Researcher: A tyrosine one place from the end of the chain sits at the binding site of this Mytilus protein, a reverse transcriptase zinc-binding domain-containing protein.

The target sequence, possibly a single domain, is: MQKKLKELYIQYRSKIKLTENITLKEIYYEIIGQRKNSITVEEKNKEIEFTNIWTKVAGIKNDIHREFLYKIIHRAVLTGEKQIDRGIRGIDPQCKYCNRQFETFEHLFIDCKELRMFRTYVIQNGQSEDPNFEISKKSLLLVEIKTELIPIIYGYTHTVWACRHFGDTLNLYKLQMKYHKDQEIYRKYN

The starting 65-residue minibinder is: MKYEDFSEKEQKRVEIAADYQDMTPEEFVESLEKFAEENGVSEKEALKEVFSNSSLMFLLEIMNQ

Folding the sequences together gives this model.
Amino acid sequence: MQKKLKELYIQYRSKIKLTENITLKEIYYEIIGQRKNSITVEEKNKEIEFTNIWTKVAGIKNDIHREFLYKIIHRAVLTGEKQIDRGIRGIDPQCKYCNRQFETFEHLFIDCKELRMFRTYVIQNGQSEDPNFEISKKSLLLVEIKTELIPIIYGYTHTVWACRHFGDTLNLYKLQMKYHKDQEIYRKYN
Amino acid sequence: MKYEDFSEKEQKRVEIAADYQDMTPEEFVESLEKFAEENGVSEKEALKEVFSNSSLMFLLEIMNQ
């Protein structure tokens, strides 16, 4: 166990240094840099939409929670797929929740069958505030999401992300409890 | 290091990390100290790793085992 923990820490530390210190400015320029020389009416409307998303996330008080949600919005969390794309070697890129699919952002947060019951629980939680609440590509971008639902999206995404290395050892009850804990911590510091 | 020896900014981060682990800040710093020693890094380096965007929960889960 001690040797395994040290190996995991060393691997994890290397991955962290590849992604640390992403700032709000860097995220903004990544989005803009793909479209800076030719702007149509549709592209201008998308910029207004991203500005609204930026304003919503910039209003999050705690920098740790704000930065995590920025990574969710930009699909910048270091999933197995992202690690392979960046040339990181010696990793298992499979989803640990299902052990059948590549760990992509969409699989992890939207499509994984083993997380379906947990997603349904979280959706039902959010529907007390907004009957149209869903977990989708759109809602994870905070598009048309009430401010009151942001803690629920944080609790969901942070729980799924934090538990992913132990996914095949977790049950629905443990995921639900972590979700409530992470949501409470978000509310406490924001 | 003791909790009181961390900067104000670091103390805030210790408080958040401790809450995730159901610990007092003092208990978390003791665990951090042990983890840092076992892995050959400084306590400030370990605390920094806890709060990097990619590591907060993974490192905390390792420490909880």

Modeller: That tyrosine is target Y189, which faces the binder's first helix. All structures and binding changes here come from a computational model, not from measurement. Each round is compared with the parent sequence, the best design so far.

Researcher: Suppose E45Q, F58L and Q65V are introduced. What happens to binding?

Modeller: It probably weakens greatly. The variant has no reliable pose. Binder F58 rests against target Y12 and H165, while E45 and Q65 contribute little contact, so losing the ring is a plausible cause.

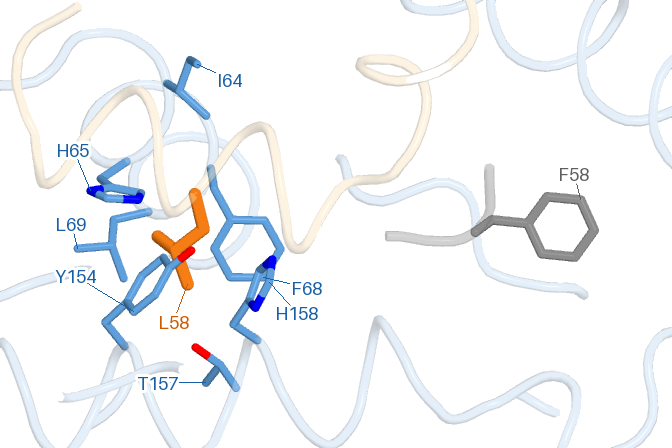
F58L overlaid on the parent's pose near target I64, H65 and F68, with the old side chain gray, the new one orange and target residues blue. Throughout, dashed lines are the polar contacts of just the one model drawn; the description keeps to bonds found in a majority of the models.

Researcher: True or false: R13M, E15A and F58Y would favor binding.

Modeller: False; they are predicted to disfavor it strongly, leaving the pose uncertain. Methionine cannot keep binder R13's salt bridge to target D63, F58 gains a polar hydroxyl, and E15 only grazes target Y189. Their effects can't be separated.

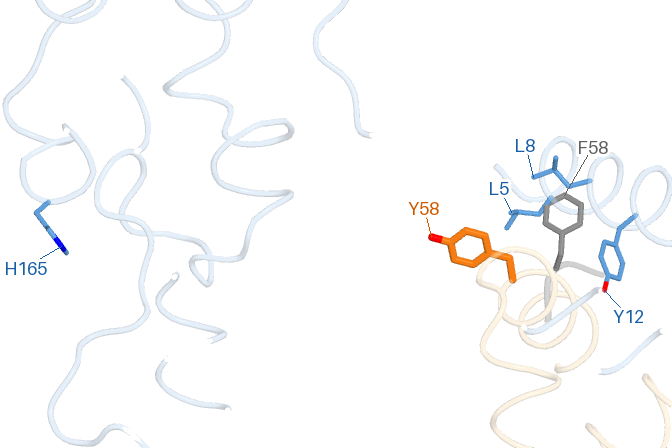
F58Y beside target L5, L8, Y12 and H165.

Researcher: How would you classify Y20N with N53V and M57Y?

Modeller: Strongly affinity-reducing, by prediction, with no dependable pose. Binder Y20 hydrogen-bonds to target Y154 and lies against H158, D182 and I185, a span asparagine cannot cover. But M57Y also alters a contact with target H158 and A162.

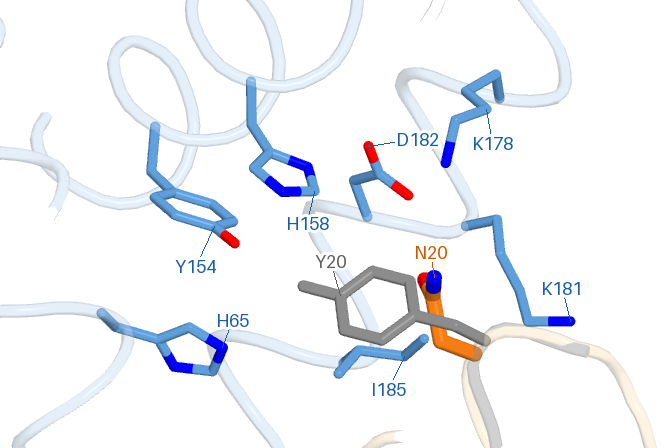
Y20N overlaid on the parent's pose near target Y154, H158, D182 and I185.

Researcher: Do Y20E, E45D and E49K improve, impair or maintain binding?

Modeller: They likely impair it, and the pose is unresolved. Glutamate replaces the ring with a negative charge near target D182, which may repel it. Binder positions 45 and 49 hardly engage the parent's interface.

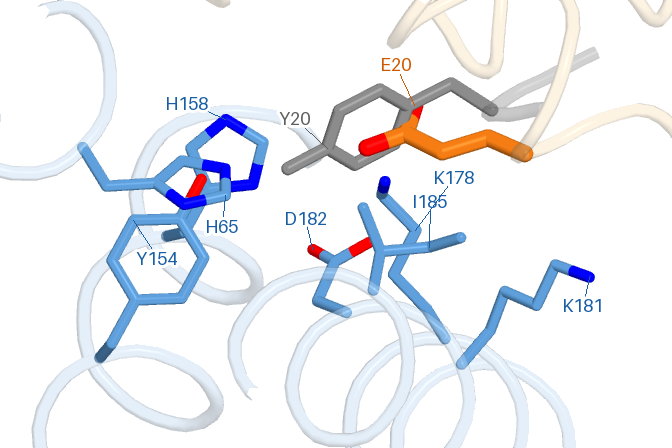
Y20E near target Y154, H158, K181 and D182.

Researcher: What would D19S and S55L do?

Modeller: Binding would probably fall sharply, and no pose is convincing. Binder D19 forms a salt bridge with target K188 and a hydrogen bond with Y189. Serine lacks the charge, although S55L, at a position without steady contact, may also matter.

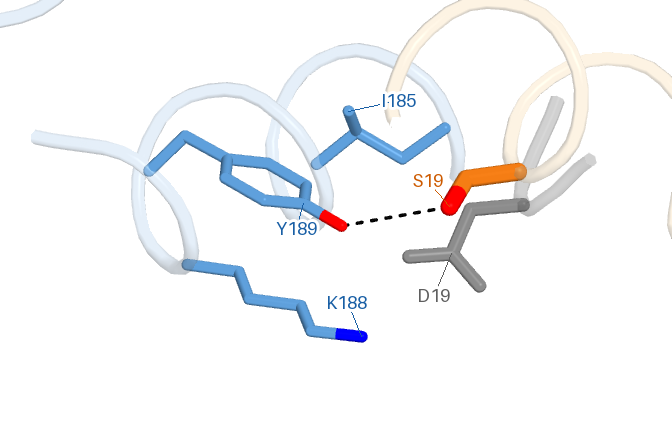
D19S beside target I185, K188 and Y189.

Researcher: True or false: K12E and I16Y would favor binding.

Modeller: True, in the prediction, and this becomes the parent sequence. Binder I16 touches only target Y189; tyrosine also reaches I64, H65 and I185, hydrogen-bonding to H65. Binder Y20 trades its hydrogen bond to target Y154 for one to D182. Position 12 has no steady contact either way, so the larger ring probably explains the gain.

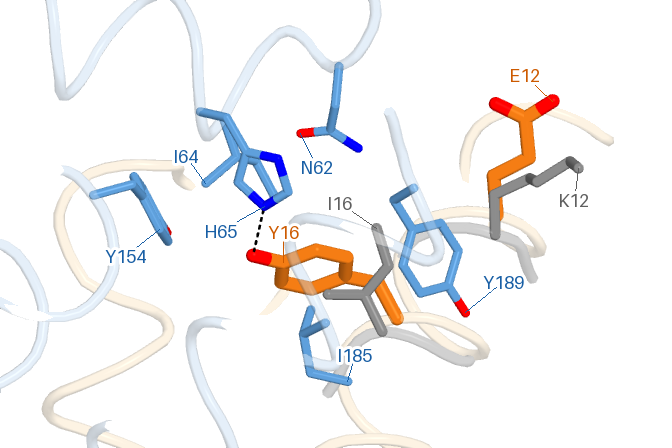
I16Y and K12E, with target I64, H65, I185 and Y189.

Researcher: Classify Y16E, Y20Q and E27Q.

Modeller: Predicted to be strongly affinity-reducing, with no settled pose. Both binder tyrosines lie against target I185, and smaller polar side chains presumably cover that greasy surface poorly. Binder E27 has no lasting target contact.

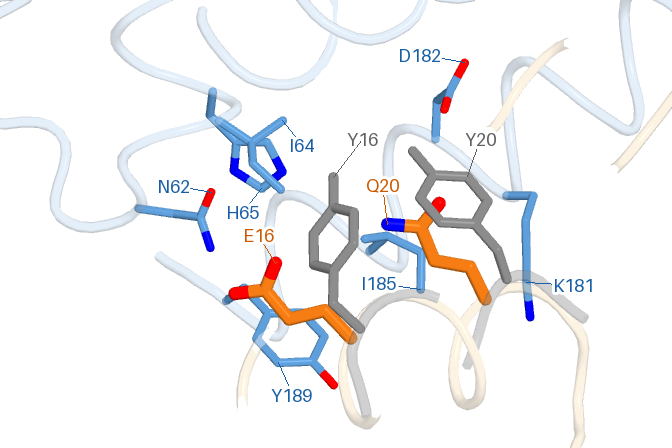
Y20Q and Y16E overlaid on the parent's pose near target H65, D182, I185 and Y189.

Researcher: What is your estimate for D19E, D22S and L59W?

Modeller: They likely impair binding severely, and the binder cannot be placed reliably. D19E keeps the charge but lengthens its reach, D22S removes a salt bridge to target K181, and L59W adds bulk against target Y9. Any could be responsible.

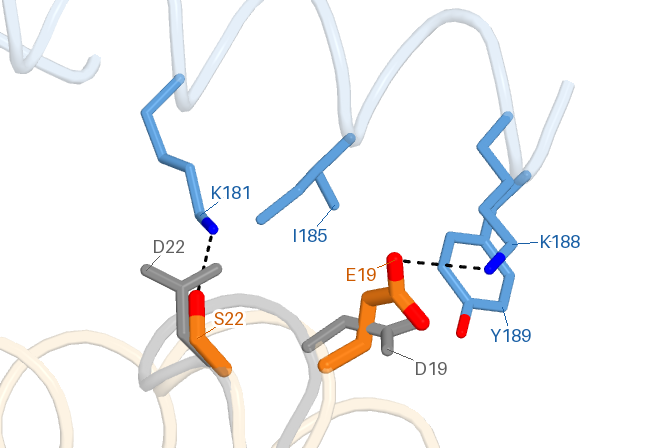
D19E and D22S beside target K181, K188 and Y189.

Researcher: Suppose Y16I and V41I go in.

Modeller: Binding would probably weaken. Isoleucine at 16 keeps target Y189 but loses I64, H65 and I185, while binder position 41 touches target Y9 either way. Since E12 remains, this supports crediting the earlier gain to the tyrosine.

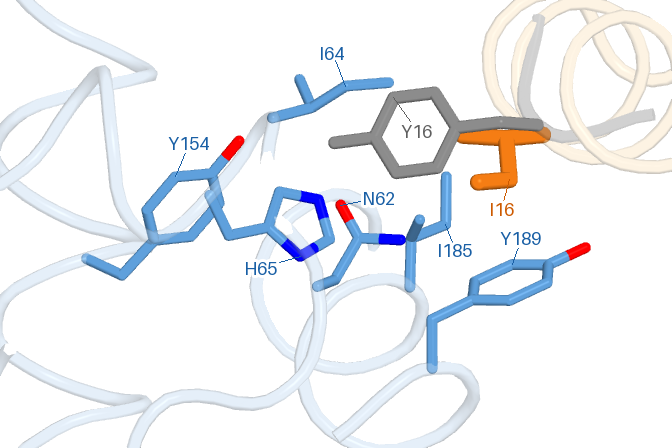
Y16I among target I64, H65, I185 and Y189.

Researcher: True or false: E15K, Y20N and F51N would favor binding.

Modeller: True; the predicted gain is large, making this the parent sequence. Locally, little explains it: N20 retains only target I185, K15 grazes Y189 and N51 grazes I64. However, the pose shifts, and binder S54 now hydrogen-bonds to target H158 and nestles against A162. That reseating may be the benefit. Y20N also appears in an earlier losing variant, so its surroundings evidently matter.

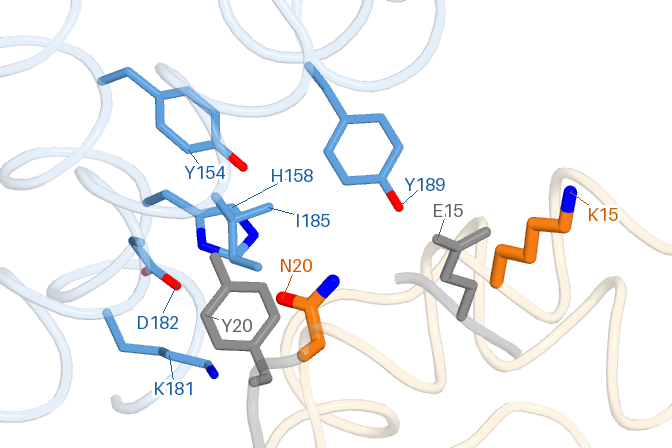
Y20N and E15K, with target H158, D182, I185 and Y189.

Researcher: How do you classify E38A, E49K and M63P?

Modeller: As strongly affinity-reducing in the model, with no trustworthy pose. Binder M63 sits against target L5 and Y9, and proline could both lose that packing and disrupt the fourth helix. Binder E38 and E49 make little or no contact.

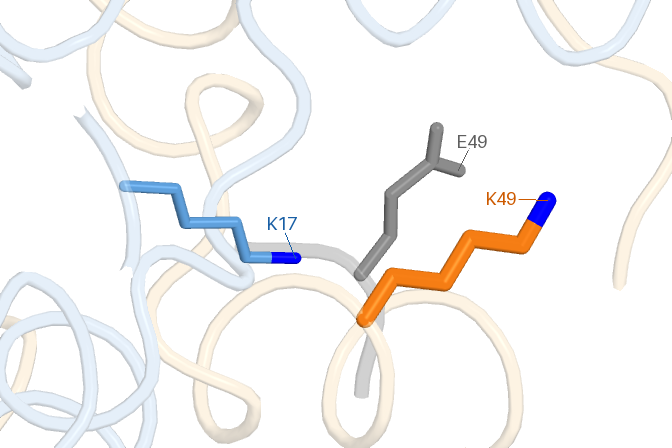
E49K near target K17.

Researcher: Do Y16L, N20Y and S52R improve, impair or maintain binding?

Modeller: They likely improve it, and all enter the parent sequence. L16 keeps target I64 and Y189 but gives up H65. The restored Y20 takes over that hydrogen bond, adds one to target Y154 and covers H158, D182 and I185. R52 forms a salt bridge with target E67. Leucine may leave room for the ring at 20, but no edit is isolated.

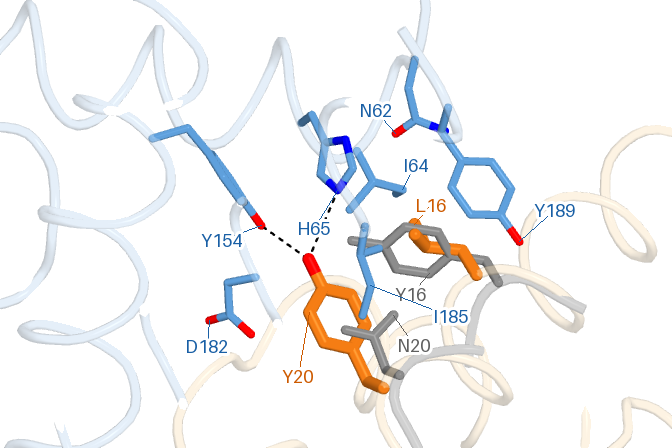
Y16L and N20Y among target I64, H65, Y154, I185 and Y189.

Researcher: What happens with D22E, N39F and R52W?

Modeller: Probably little change in binding, so the parent sequence stays. E22 preserves the salt bridge to target K181, and F39 leans on target K6 and Y9. W52 exchanges the salt bridge for packing against target D63, I64 and E67. Gains and losses may cancel.

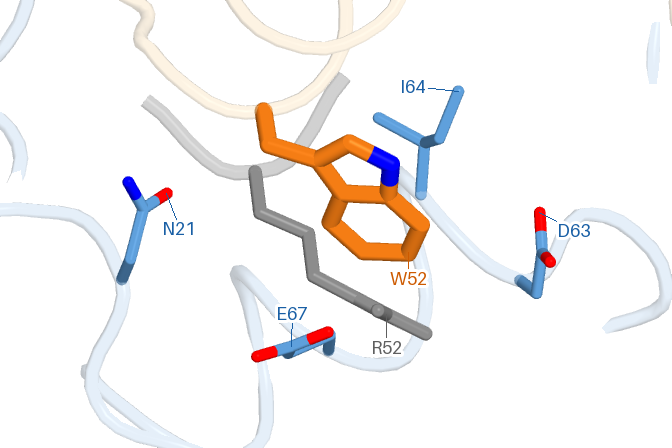
R52W beside target D63, I64 and E67.

Researcher: True or false: L16T, D19Y and S54K would favor binding.

Modeller: False; a large loss is predicted, with no clear pose. Threonine offers target I64 and Y189 less nonpolar surface, tyrosine cannot form D19's salt bridge to target K188, and lysine may crowd target H158 and A162.

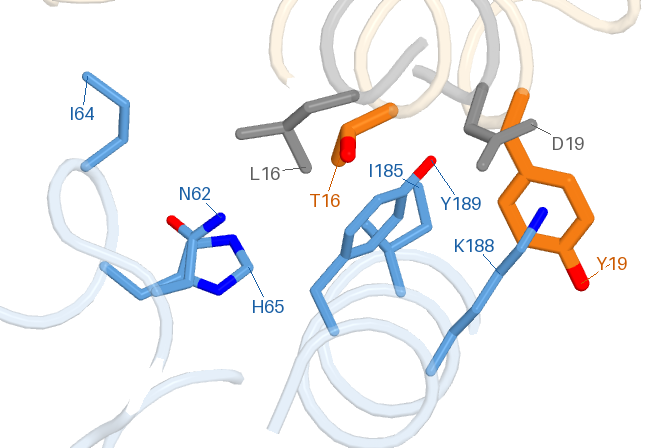
D19Y and L16T overlaid on the parent's pose near target I64, K188 and Y189.

Researcher: Classify K15N, N51K and L59I.

Modeller: Strongly affinity-reducing, the model suggests. N15 keeps its backbone bond with target Y189, but K51 only brushes I64 and E67. Binder L59 fits against target Y9, Y12 and F166, whereas isoleucine merely skims L5 and Y9, perhaps because it branches nearer the backbone. The pose shifts, breaking binder R52's salt bridge and S54's hydrogen bond.

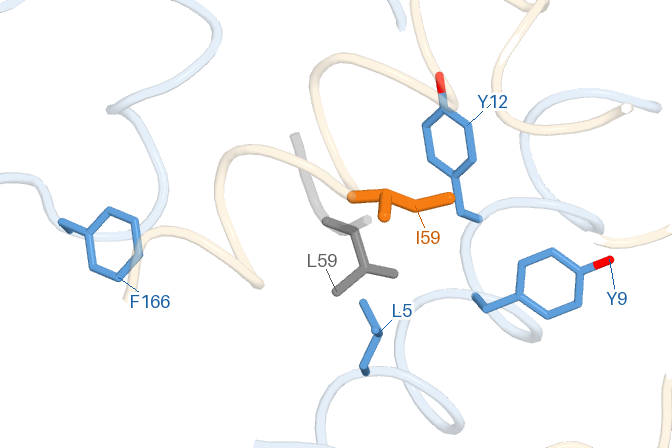
L59I beside target L5, Y9, Y12 and F166.

Researcher: Estimate the effect of E12R, D22Q and S55Y.

Modeller: They likely impair binding greatly. R12 loses E12's contact with target Y189, and Q22 touches target K181 without a salt bridge. Binder S55 hydrogen-bonds to target R164 and the backbone of A162; tyrosine loses those bonds and packs against target Y12, H165 and F166. The extra packing apparently cannot compensate.

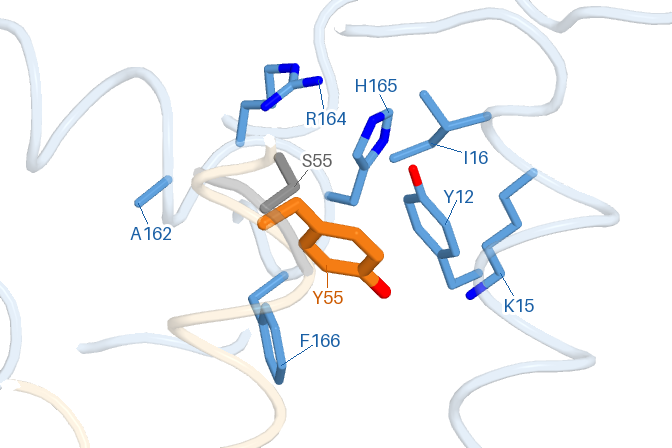
S55Y among target Y12, A162, R164, H165 and F166.

Researcher: Suppose S54W and E61F are introduced.

Modeller: Binding would probably drop steeply. W54 still bonds to target H158 but leaves A162, and F61 forfeits E61's salt bridges to target K178 and K181. The pose shifts, taking binder F58 off target A162 and C163. Both crowding and lost charge are plausible causes.

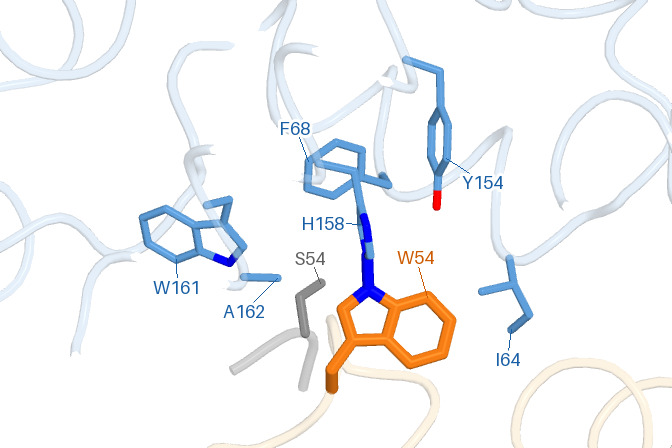
S54W near target H158, W161 and A162.

Researcher: True or false: L16M, F58M and E61W would favor binding.

Modeller: False; they are expected to disfavor it heavily. M16 touches more of the target, adding N62, H65 and I185, and M58 keeps F58's partners. W61 has no stable contact, so the lost salt bridges are the leading suspect, as in the previous round.

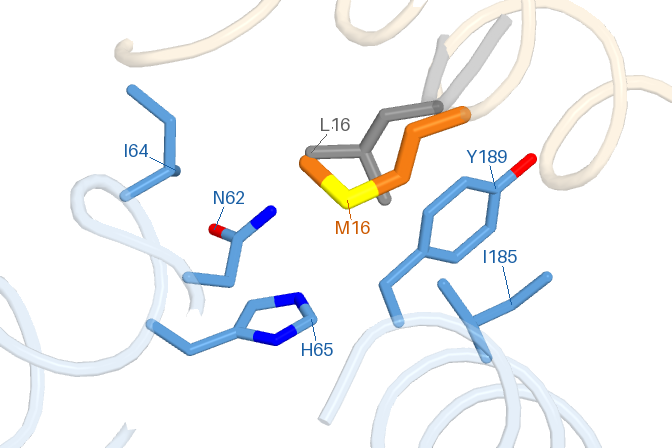
L16M among target N62, I64, H65, I185 and Y189.

Researcher: Which design is best overall?

Modeller: The one from the round with Y16L, N20Y and S52R. It is predicted to bind far better than the start, with a confidently modelled interface, and carries K12E, E15K, I16L, F51N and S52R.

Its sequence is: MKYEDFSEKEQERVKLAADYQDMTPEEFVESLEKFAEENGVSEKEALKEVNRNSSLMFLLEIMNQ

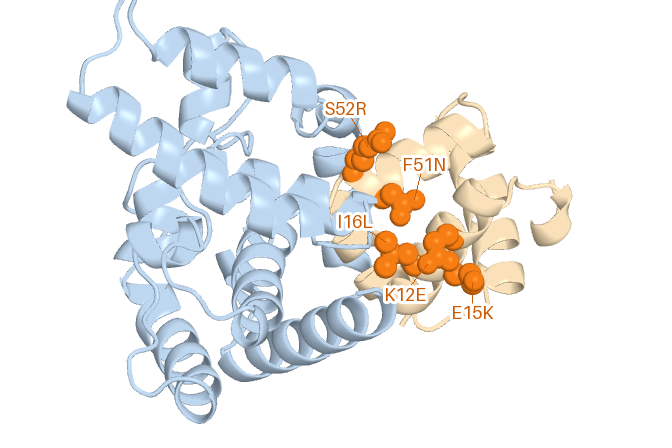
The final complex, with the target pale blue, the binder pale orange and side chains that differ from the start as orange spheres.

Researcher: What does this target want from a binder?

Modeller: On the first helix, the predictions favor a sizeable hydrophobic side chain at binder 16 against target I64 and Y189, and aspartate at 19 for target K188 and Y189. With leucine at 16, the best design has tyrosine at 20, bonding to target H65 and Y154. Asparagine at 20 also fares well in one shifted pose, with tyrosine at 16.

On the fourth helix, they favor small serines at 54 and 55 near target H158, A162 and R164. Binder F58, L59, I62 and M63 cover the largely nonpolar surface running from target L5, Y9 and Y12 to F166 and L170.

They also favor complementary charges: acids at binder 22 and 61 for the target's K181 and K178 patch, and basic residues at 9 and 13 for target D63. Arginine at 52 pairs with target E67, though a variant with tryptophan there does about as well.

The predictions argue against removing those acids, enlarging the serines, putting small polar or acidic residues at 16, or placing proline in the fourth helix. Because the edits come in groups, each preference remains an inference.